# Designing a minibinder for a Shuttleworthia acetyltransferase

The surface this binder covers is a patch of strands bearing aromatic and acidic side chains, bordered by a stretch of helix and by loops, one of them rich in arginine. It belongs to the ribosomal-protein-alanine acetyltransferase of Shuttleworthia.

Target sequence: MCRGEEIPDREIKGFGQKKGMGRVRLAAESDLDQMAAIEAVSIPDGWSRKAFSDALKNDQALLMVLTQGEASGDLVPAKERSSGDFPAGQEETVLAYLLCYFAADEGEIVSIACHPDARRQGCATELLTEFEKKARDLGLRGIFLEVRKSNVPAICLYERNGFASVGLRPRFYRHPVEDALLLRLDLPEEKEKPC

Starting binder, a helical protein of 85 residues: MEEVFDFLGKRYTDPGVRALLEFLLERYEKNGDKDEEFLRQLARFFIRLGRLIDKGADLSEALDKKFENFDDLDEFFSEKEREIN

Co-folded model of the target and the binder:
Amino acid sequence: MCRGEEIPDREIKGFGQKKGMGRVRLAAESDLDQMAAIEAVSIPDGWSRKAFSDALKNDQALLMVLTQGEASGDLVPAKERSSGDFPAGQEETVLAYLLCYFAADEGEIVSIACHPDARRQGCATELLTEFEKKARDLGLRGIFLEVRKSNVPAICLYERNGFASVGLRPRFYRHPVEDALLLRLDLPEEKEKPC
Amino acid sequence: MEEVFDFLGKRYTDPGVRALLEFLLERYEKNGDKDEEFLRQLARFFIRLGRLIDKGADLSEALDKKFENFDDLDEFFSEKEREIN
Repeated sequence: MCRGEEIPDREIKGFGQKKGMGRVRLAAESDLDQMAAIEAVSIPDGWSRKAFSDALKNDQALLMVLTQGEASGDLVPAKERSSGDFPAGQEETVLAYLLCYFAADEGEIVSIACHPDARRQGCATELLTEFEKKARDLGLRGIFLEVRKSNVPAICLYERNGFASVGLRPRFYRHPVEDALLLRLDLPEEKEKPC
Repeated sequence: MEEVFDFLGKRYTDPGVRALLEFLLERYEKNGDKDEEFLRQLARFFIRLGRLIDKGADLSEALDKKFENFDDLDEFFSEKEREIN
């Protein structure tokens, strides 16, 4: 079982070489084409571009991206517009994204995926770390997700990020049919004991 | 929680969605002990409903269902979720 000893890939620890290699932020309309492309190659019956667009307009949804290509020293327009293979209208490459729906103080990650070329670089961990900060800012006290029971690497990743198994959803997935594990991350207030 | 009811109620006029929202509101109002576990269960149903709507599930069958408890609703949502996953 995955118990903190097995790391499916190295997180940002192996990263360390370059400043400004990636950043996490809220998604914008300009990100949707890249997100849909990643979803399509990652999940056969995944979220459409339209569904991501609707999520941007949903006050009860949080859509975050990890992007690359941001020059260091932001707010320097000439540098931003001149670097390398980024056209003037496309300054960042989406490496990963996360979609969470929430209500009251509960949330659920309903999609999380990484660009195939960015896998095994700690993208998911970096995204989850920043997501957790945002979730706390929104007042969320718990986050759920479903994962294929057979997806041991993903389960290990989630467990290392504080998720624990709390249930099972029979035949939740299709193509092939498979149970899902239900995982939960507790986000308690870090204050003194509540009354 | 009232904010979630208001947001979804203004956003959706589909009769099936409204039937589900009305059931959830009725359960909220009738439950005298709104402890944390009850509120978490309720919140999770709102999240699942939003996901079903955004994934384009057909919820019109809710009009023909009689939901008496959260187990009935869970079975209906689970069936619809399996259709879109």

Every structure here, like every gain, loss or neutral effect, is a computational estimate and not a measurement. Each mutant is made from the parent sequence, the best design so far, and compared with it.

1. The binder's M1 grazes target A104, its A43 in helix 3 rests on target A103 and E106, and its R82 in helix 5 lies near the like charges of target R171 and R174. How would you characterise the impact of M1I/A43I/R82Y on the bound state? It is predicted to be greatly destabilised. No reliable pose emerges. Isoleucine may be too bulky at position 43, but the three effects cannot be separated.

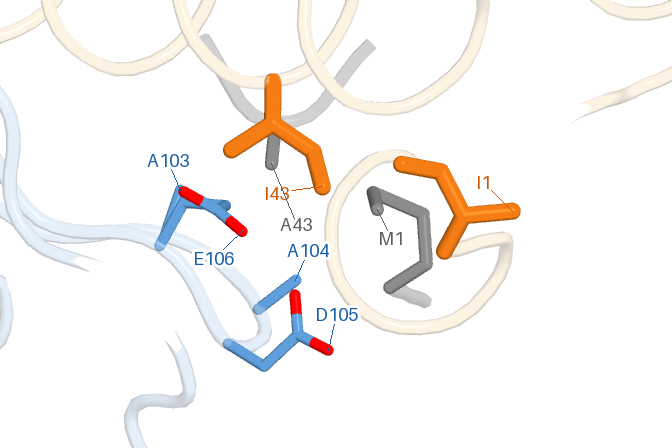
A43I and M1I are shown near target A103, A104 and E106, with old side chains in gray, new ones in orange and target residues in blue. Throughout, dashed lines are the polar contacts of just the one model drawn; the text goes by what most predictions agree on, which may be fewer bonds.

2. In binder helix 3, R44 lies against target F144. Does R44M reduce affinity? Yes, predicted affinity decreases. Methionine still meets F144, so the loss may come from removing a charged, hydrogen-bonding tip near the target's acidic strand.

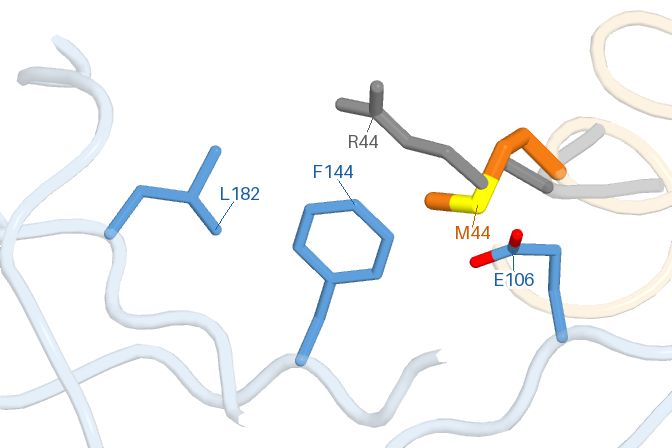
R44M is shown with target E106, F144 and L182.

3. G50, also in binder helix 3, only brushes target Y101. Is G50Q better, worse or a tie? Far better, by prediction, and it becomes the parent sequence. Glutamine packs against Y101 and hydrogen-bonds to target N58, probably filling space that glycine leaves empty. Elsewhere, binder F46 reaches target A103, and the backbones of binder E83 and N85 bond to target R174.

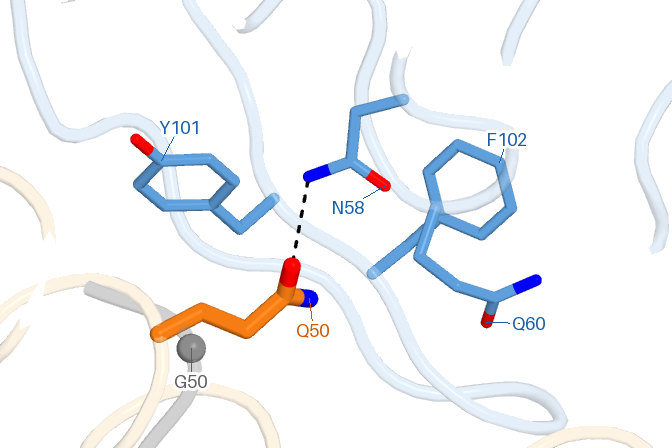
G50Q is shown with target N58, Q60, Y101 and F102.

4. E81, in binder helix 5, forms a salt bridge with target R169 and touches target F172. What does E81W do to the bound state? The modelled complex is destabilised. Tryptophan lies against F172 and bonds to its backbone, but the salt bridge goes, and binder N85 loses its packing with target F172 and Y173. A negative charge seems to suit this arginine-rich region better than a large ring.

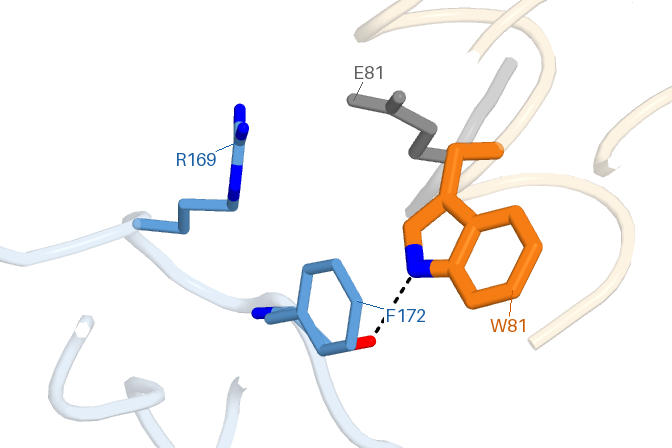
E81W is shown with target R169 and F172.

5. Binder M1 skims target A104, while binder R11 in helix 1 touches target N58 and bonds to the backbone of target D54. Binder R44 now pairs with target E108 as well as touching F144. Does M1Y/R11N/R44Q reduce affinity? Yes, computed affinity falls sharply. Tyrosine rests on A104 and glutamine keeps F144, but asparagine finds no lasting partner. The salt bridge is lost, as is the contact of binder F46 with target A103. Losing the arginines may matter, though no single mutation can be blamed.

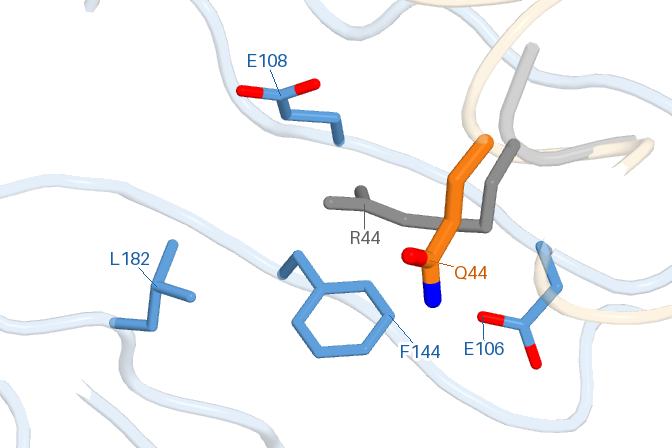
R44Q is shown with target E106, E108 and F144.

6. R11F alone replaces the binder arginine that reaches target D54 and N58. Better, worse or a tie? A predicted tie. Phenylalanine makes no persistent contact. Binder F7 slips from target D59 and Q60, and binder I47 replaces F46 against target A103. The contacts of R11 therefore appear dispensable.

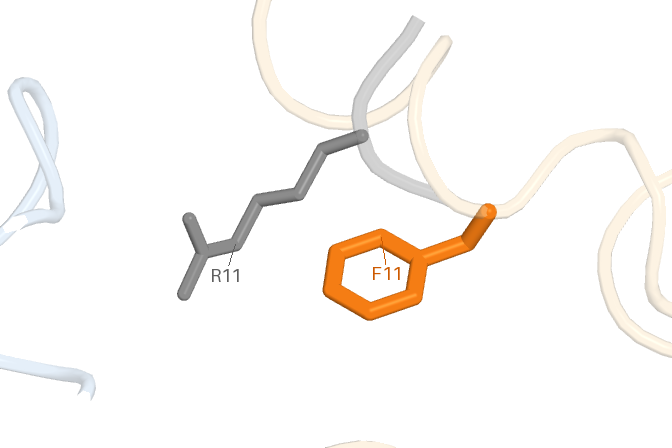
R11F is shown with the old binder laid onto the new pose and no target residue near enough to draw.

7. In binder helix 3, R40 forms a salt bridge with target E106, and I47 nestles among target Y101, F102, E106, G107 and E108. Binder R82 leans on target R171. How does R40N/I47E/R82Q affect the bound state? It is predicted to be strongly destabilised, with no dependable pose. Putting glutamate in a snug site between two target glutamates is a plausible cause, but the other mutations may contribute.

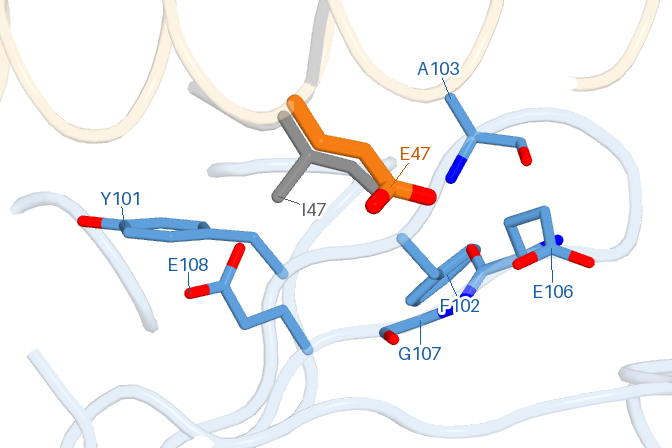
I47E is laid onto the parent's pose, among target Y101, F102, E106 and E108.

8. I84, at the end of binder helix 5, scarcely reaches target R174. Does I84V reduce affinity? No, predicted affinity holds about steady. Valine makes the same glancing contact, and the bond from the backbone of binder N85 to R174 disappears at little apparent cost.

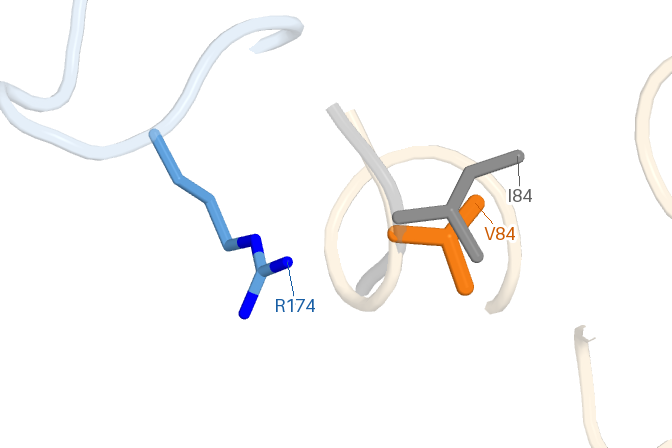
I84V is shown with target R174.

9. F7, in binder helix 1, covers target N58, D59 and Q60, and binder R44 meets target E108 and F144. R51, in binder helix 3, lies against target W47, Y101, V110 and F172 and forms salt bridges with target E108 and E146. Is F7W/R44D/R51P better, worse or a tie? Far worse in the prediction, which yields no trustworthy pose. Proline may disrupt the helix and aspartate may repel the acidic strand, but neither is tested alone.

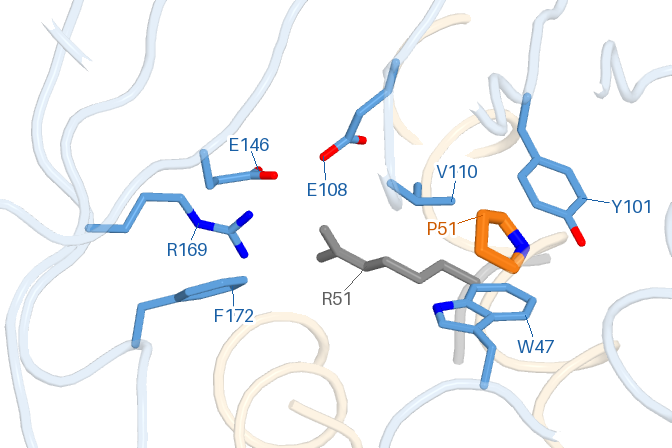
R51P is shown with target W47, Y101, E108, V110 and E146.

10. F7Y adds a hydroxyl to the binder ring lying over target N58, D59 and Q60. What happens to the bound state? Its computed stability is essentially unaltered. Tyrosine gains a hydrogen bond to the D59 backbone and gives up packing with N58, which may be an even trade.

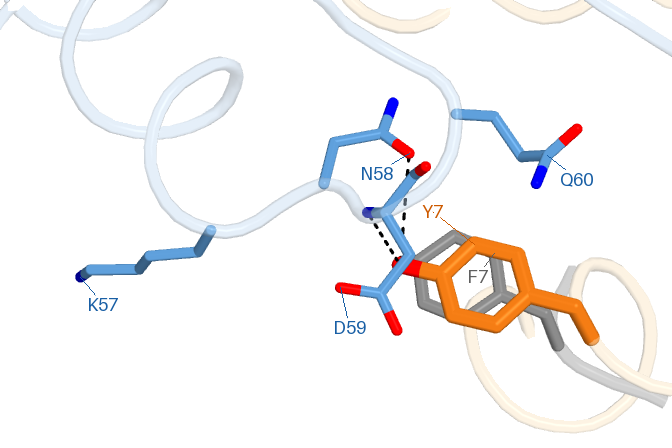
F7Y is shown with target N58, D59 and Q60.

11. The binder's D54, in helix 3, touches target W47 and Y101, hydrogen-bonds to the latter, and sits near the target's own D54. Does D54L reduce affinity? No, modelled affinity stays about level. Leucine keeps both aromatic neighbours, while binder R51 loses Y101 and binder I47 replaces F46 against target A103. Relief of charge repulsion may offset the lost hydrogen bond.

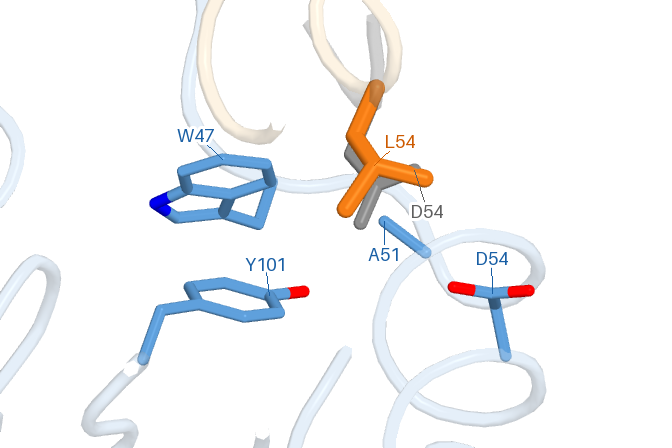
Binder mutation D54L is shown with target W47, D54 and Y101.

12. K55, in binder helix 3, lies along target W47 and bonds to the backbone of target D45. Would you call K55F better, worse or a tie? Worse, as predicted. Phenylalanine contacts target G46 and W47, but its ring cannot donate that hydrogen bond, which seems worth more than the added packing.

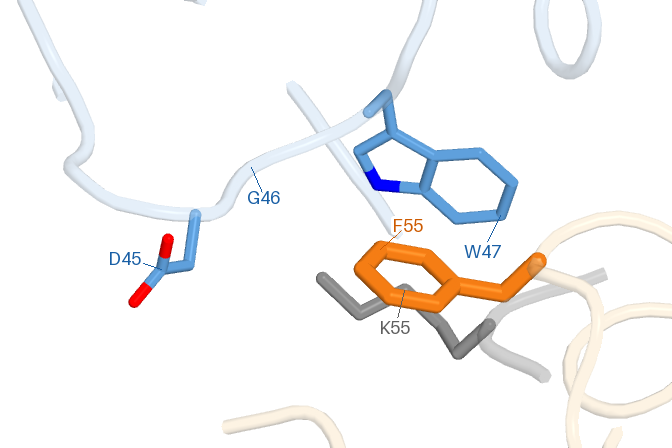
K55F is shown with target D45, G46 and W47.

13. E29, in binder helix 2, has no regular partner on the target. Binder R44 meets target E108 and F144, and binder R51 pairs with target E108 and E146 amid W47, Y101, V110 and F172. How would you characterise the impact of E29D/R44H/R51K? The bound state is predicted to be stabilised, and all three mutations enter the parent sequence. Histidine keeps F144 and exchanges the salt bridge for a hydrogen bond to target E106. Lysine leaves F172 but keeps both salt bridges, and binder I47 gains contact with F144. Smaller side chains may fit these strands more closely, although the credit cannot be assigned to one mutation.

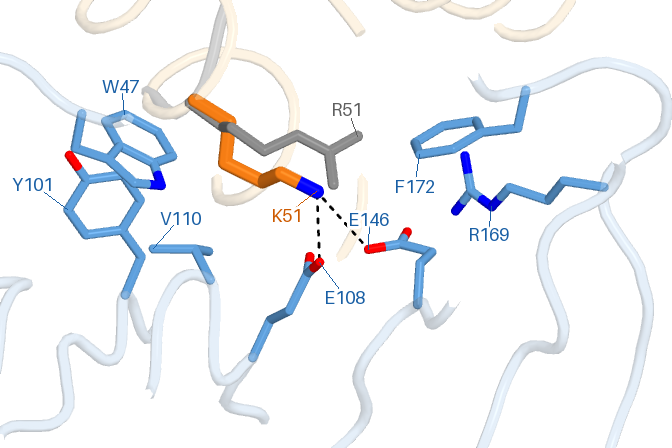
R51K is shown with target W47, Y101, E108, V110 and E146.

14. Binder A43 sits against target A103 and E106. Does A43S reduce affinity? No, expected affinity is about the same. Serine keeps both contacts and bonds to the A103 backbone, perhaps just repaying the cost of taking its hydroxyl out of water.

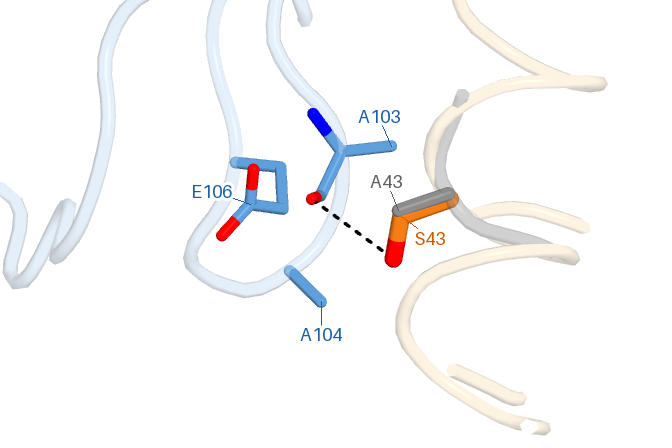
A43S is shown with target A103, A104 and E106.

15. E36, early in binder helix 3, makes only slight contact with target R141. Is E36H better, worse or a tie? A computed tie. Histidine holds no target residue, which suggests that this edge position contributes little. Meanwhile, binder R11 gains a bond to the backbone of target K57, and binder V4 leaves target A103.

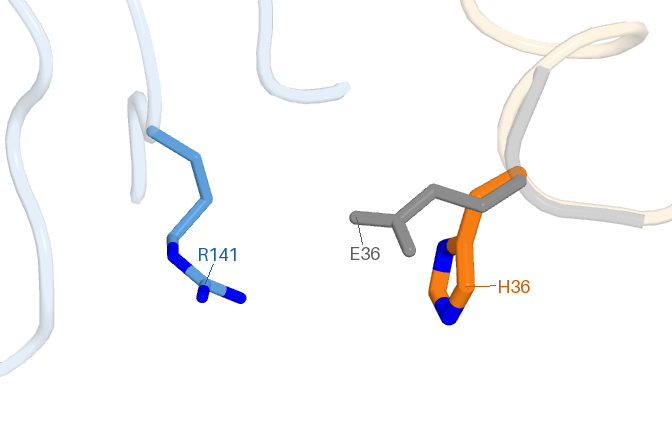
E36H is shown with target R141.

16. F46, in binder helix 3, rests on target A103. What does F46L do to the bound state? The modelled complex is stabilised, and the mutation is kept. Leucine still touches A103, binder V4 gains target Q60, and binder R11 bonds to the backbone of target K57, while binder I47 loses target E108 and F144. The smaller side chain may let helix 1 settle differently, but these mixed changes do not clearly explain the gain.

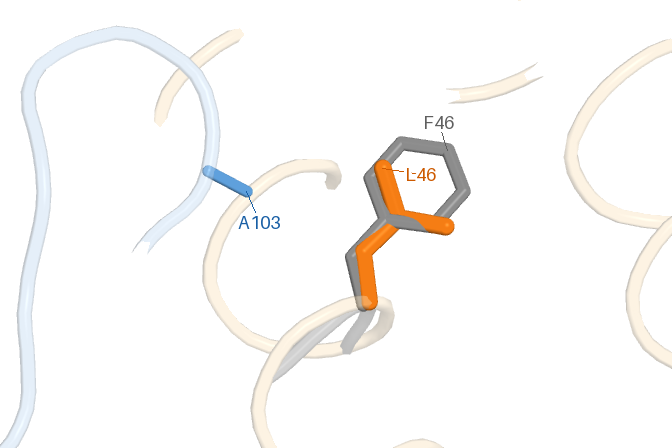
F46L is shown with target A103.

The best design carries E29D/R44H/F46L/G50Q/R51K. It is predicted to bind far better than the starting binder, through a confidently modelled interface.

Final sequence: MEEVFDFLGKRYTDPGVRALLEFLLERYDKNGDKDEEFLRQLAHFLIRLQKLIDKGADLSEALDKKFENFDDLDEFFSEKEREIN

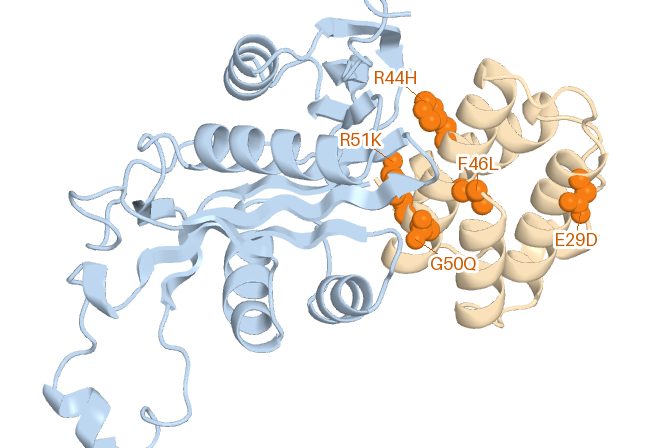
The whole final complex is shown with the target in pale blue, the binder in pale orange and the side chains that differ from the start as orange spheres.

The predictions favor a binder whose helix 3 carries the interface across the target's strands. The clearest gain comes from glutamine at binder position 50, reaching target Y101 and N58. Around it, the favored helix has a small residue at 43, leucine in preference to phenylalanine at 46, and a hydrophobic isoleucine at 47. It meets the target's glutamates with histidine at 44 and lysine at 51, though the evidence for these two, and for 47, comes only from combined mutations.

Toward the edges, the predictions favor lysine at binder position 55 for the backbone of target D45, and glutamate at 81 for target R169. Binder positions 7, 11, 36, 54 and 84 tolerate the single substitutions tried. The predictions argue against replacing the polar side chains at 44, 55 or 81 with hydrophobic ones and, less certainly, against bulk at 43, acids at 44 or 47, and proline within helix 3.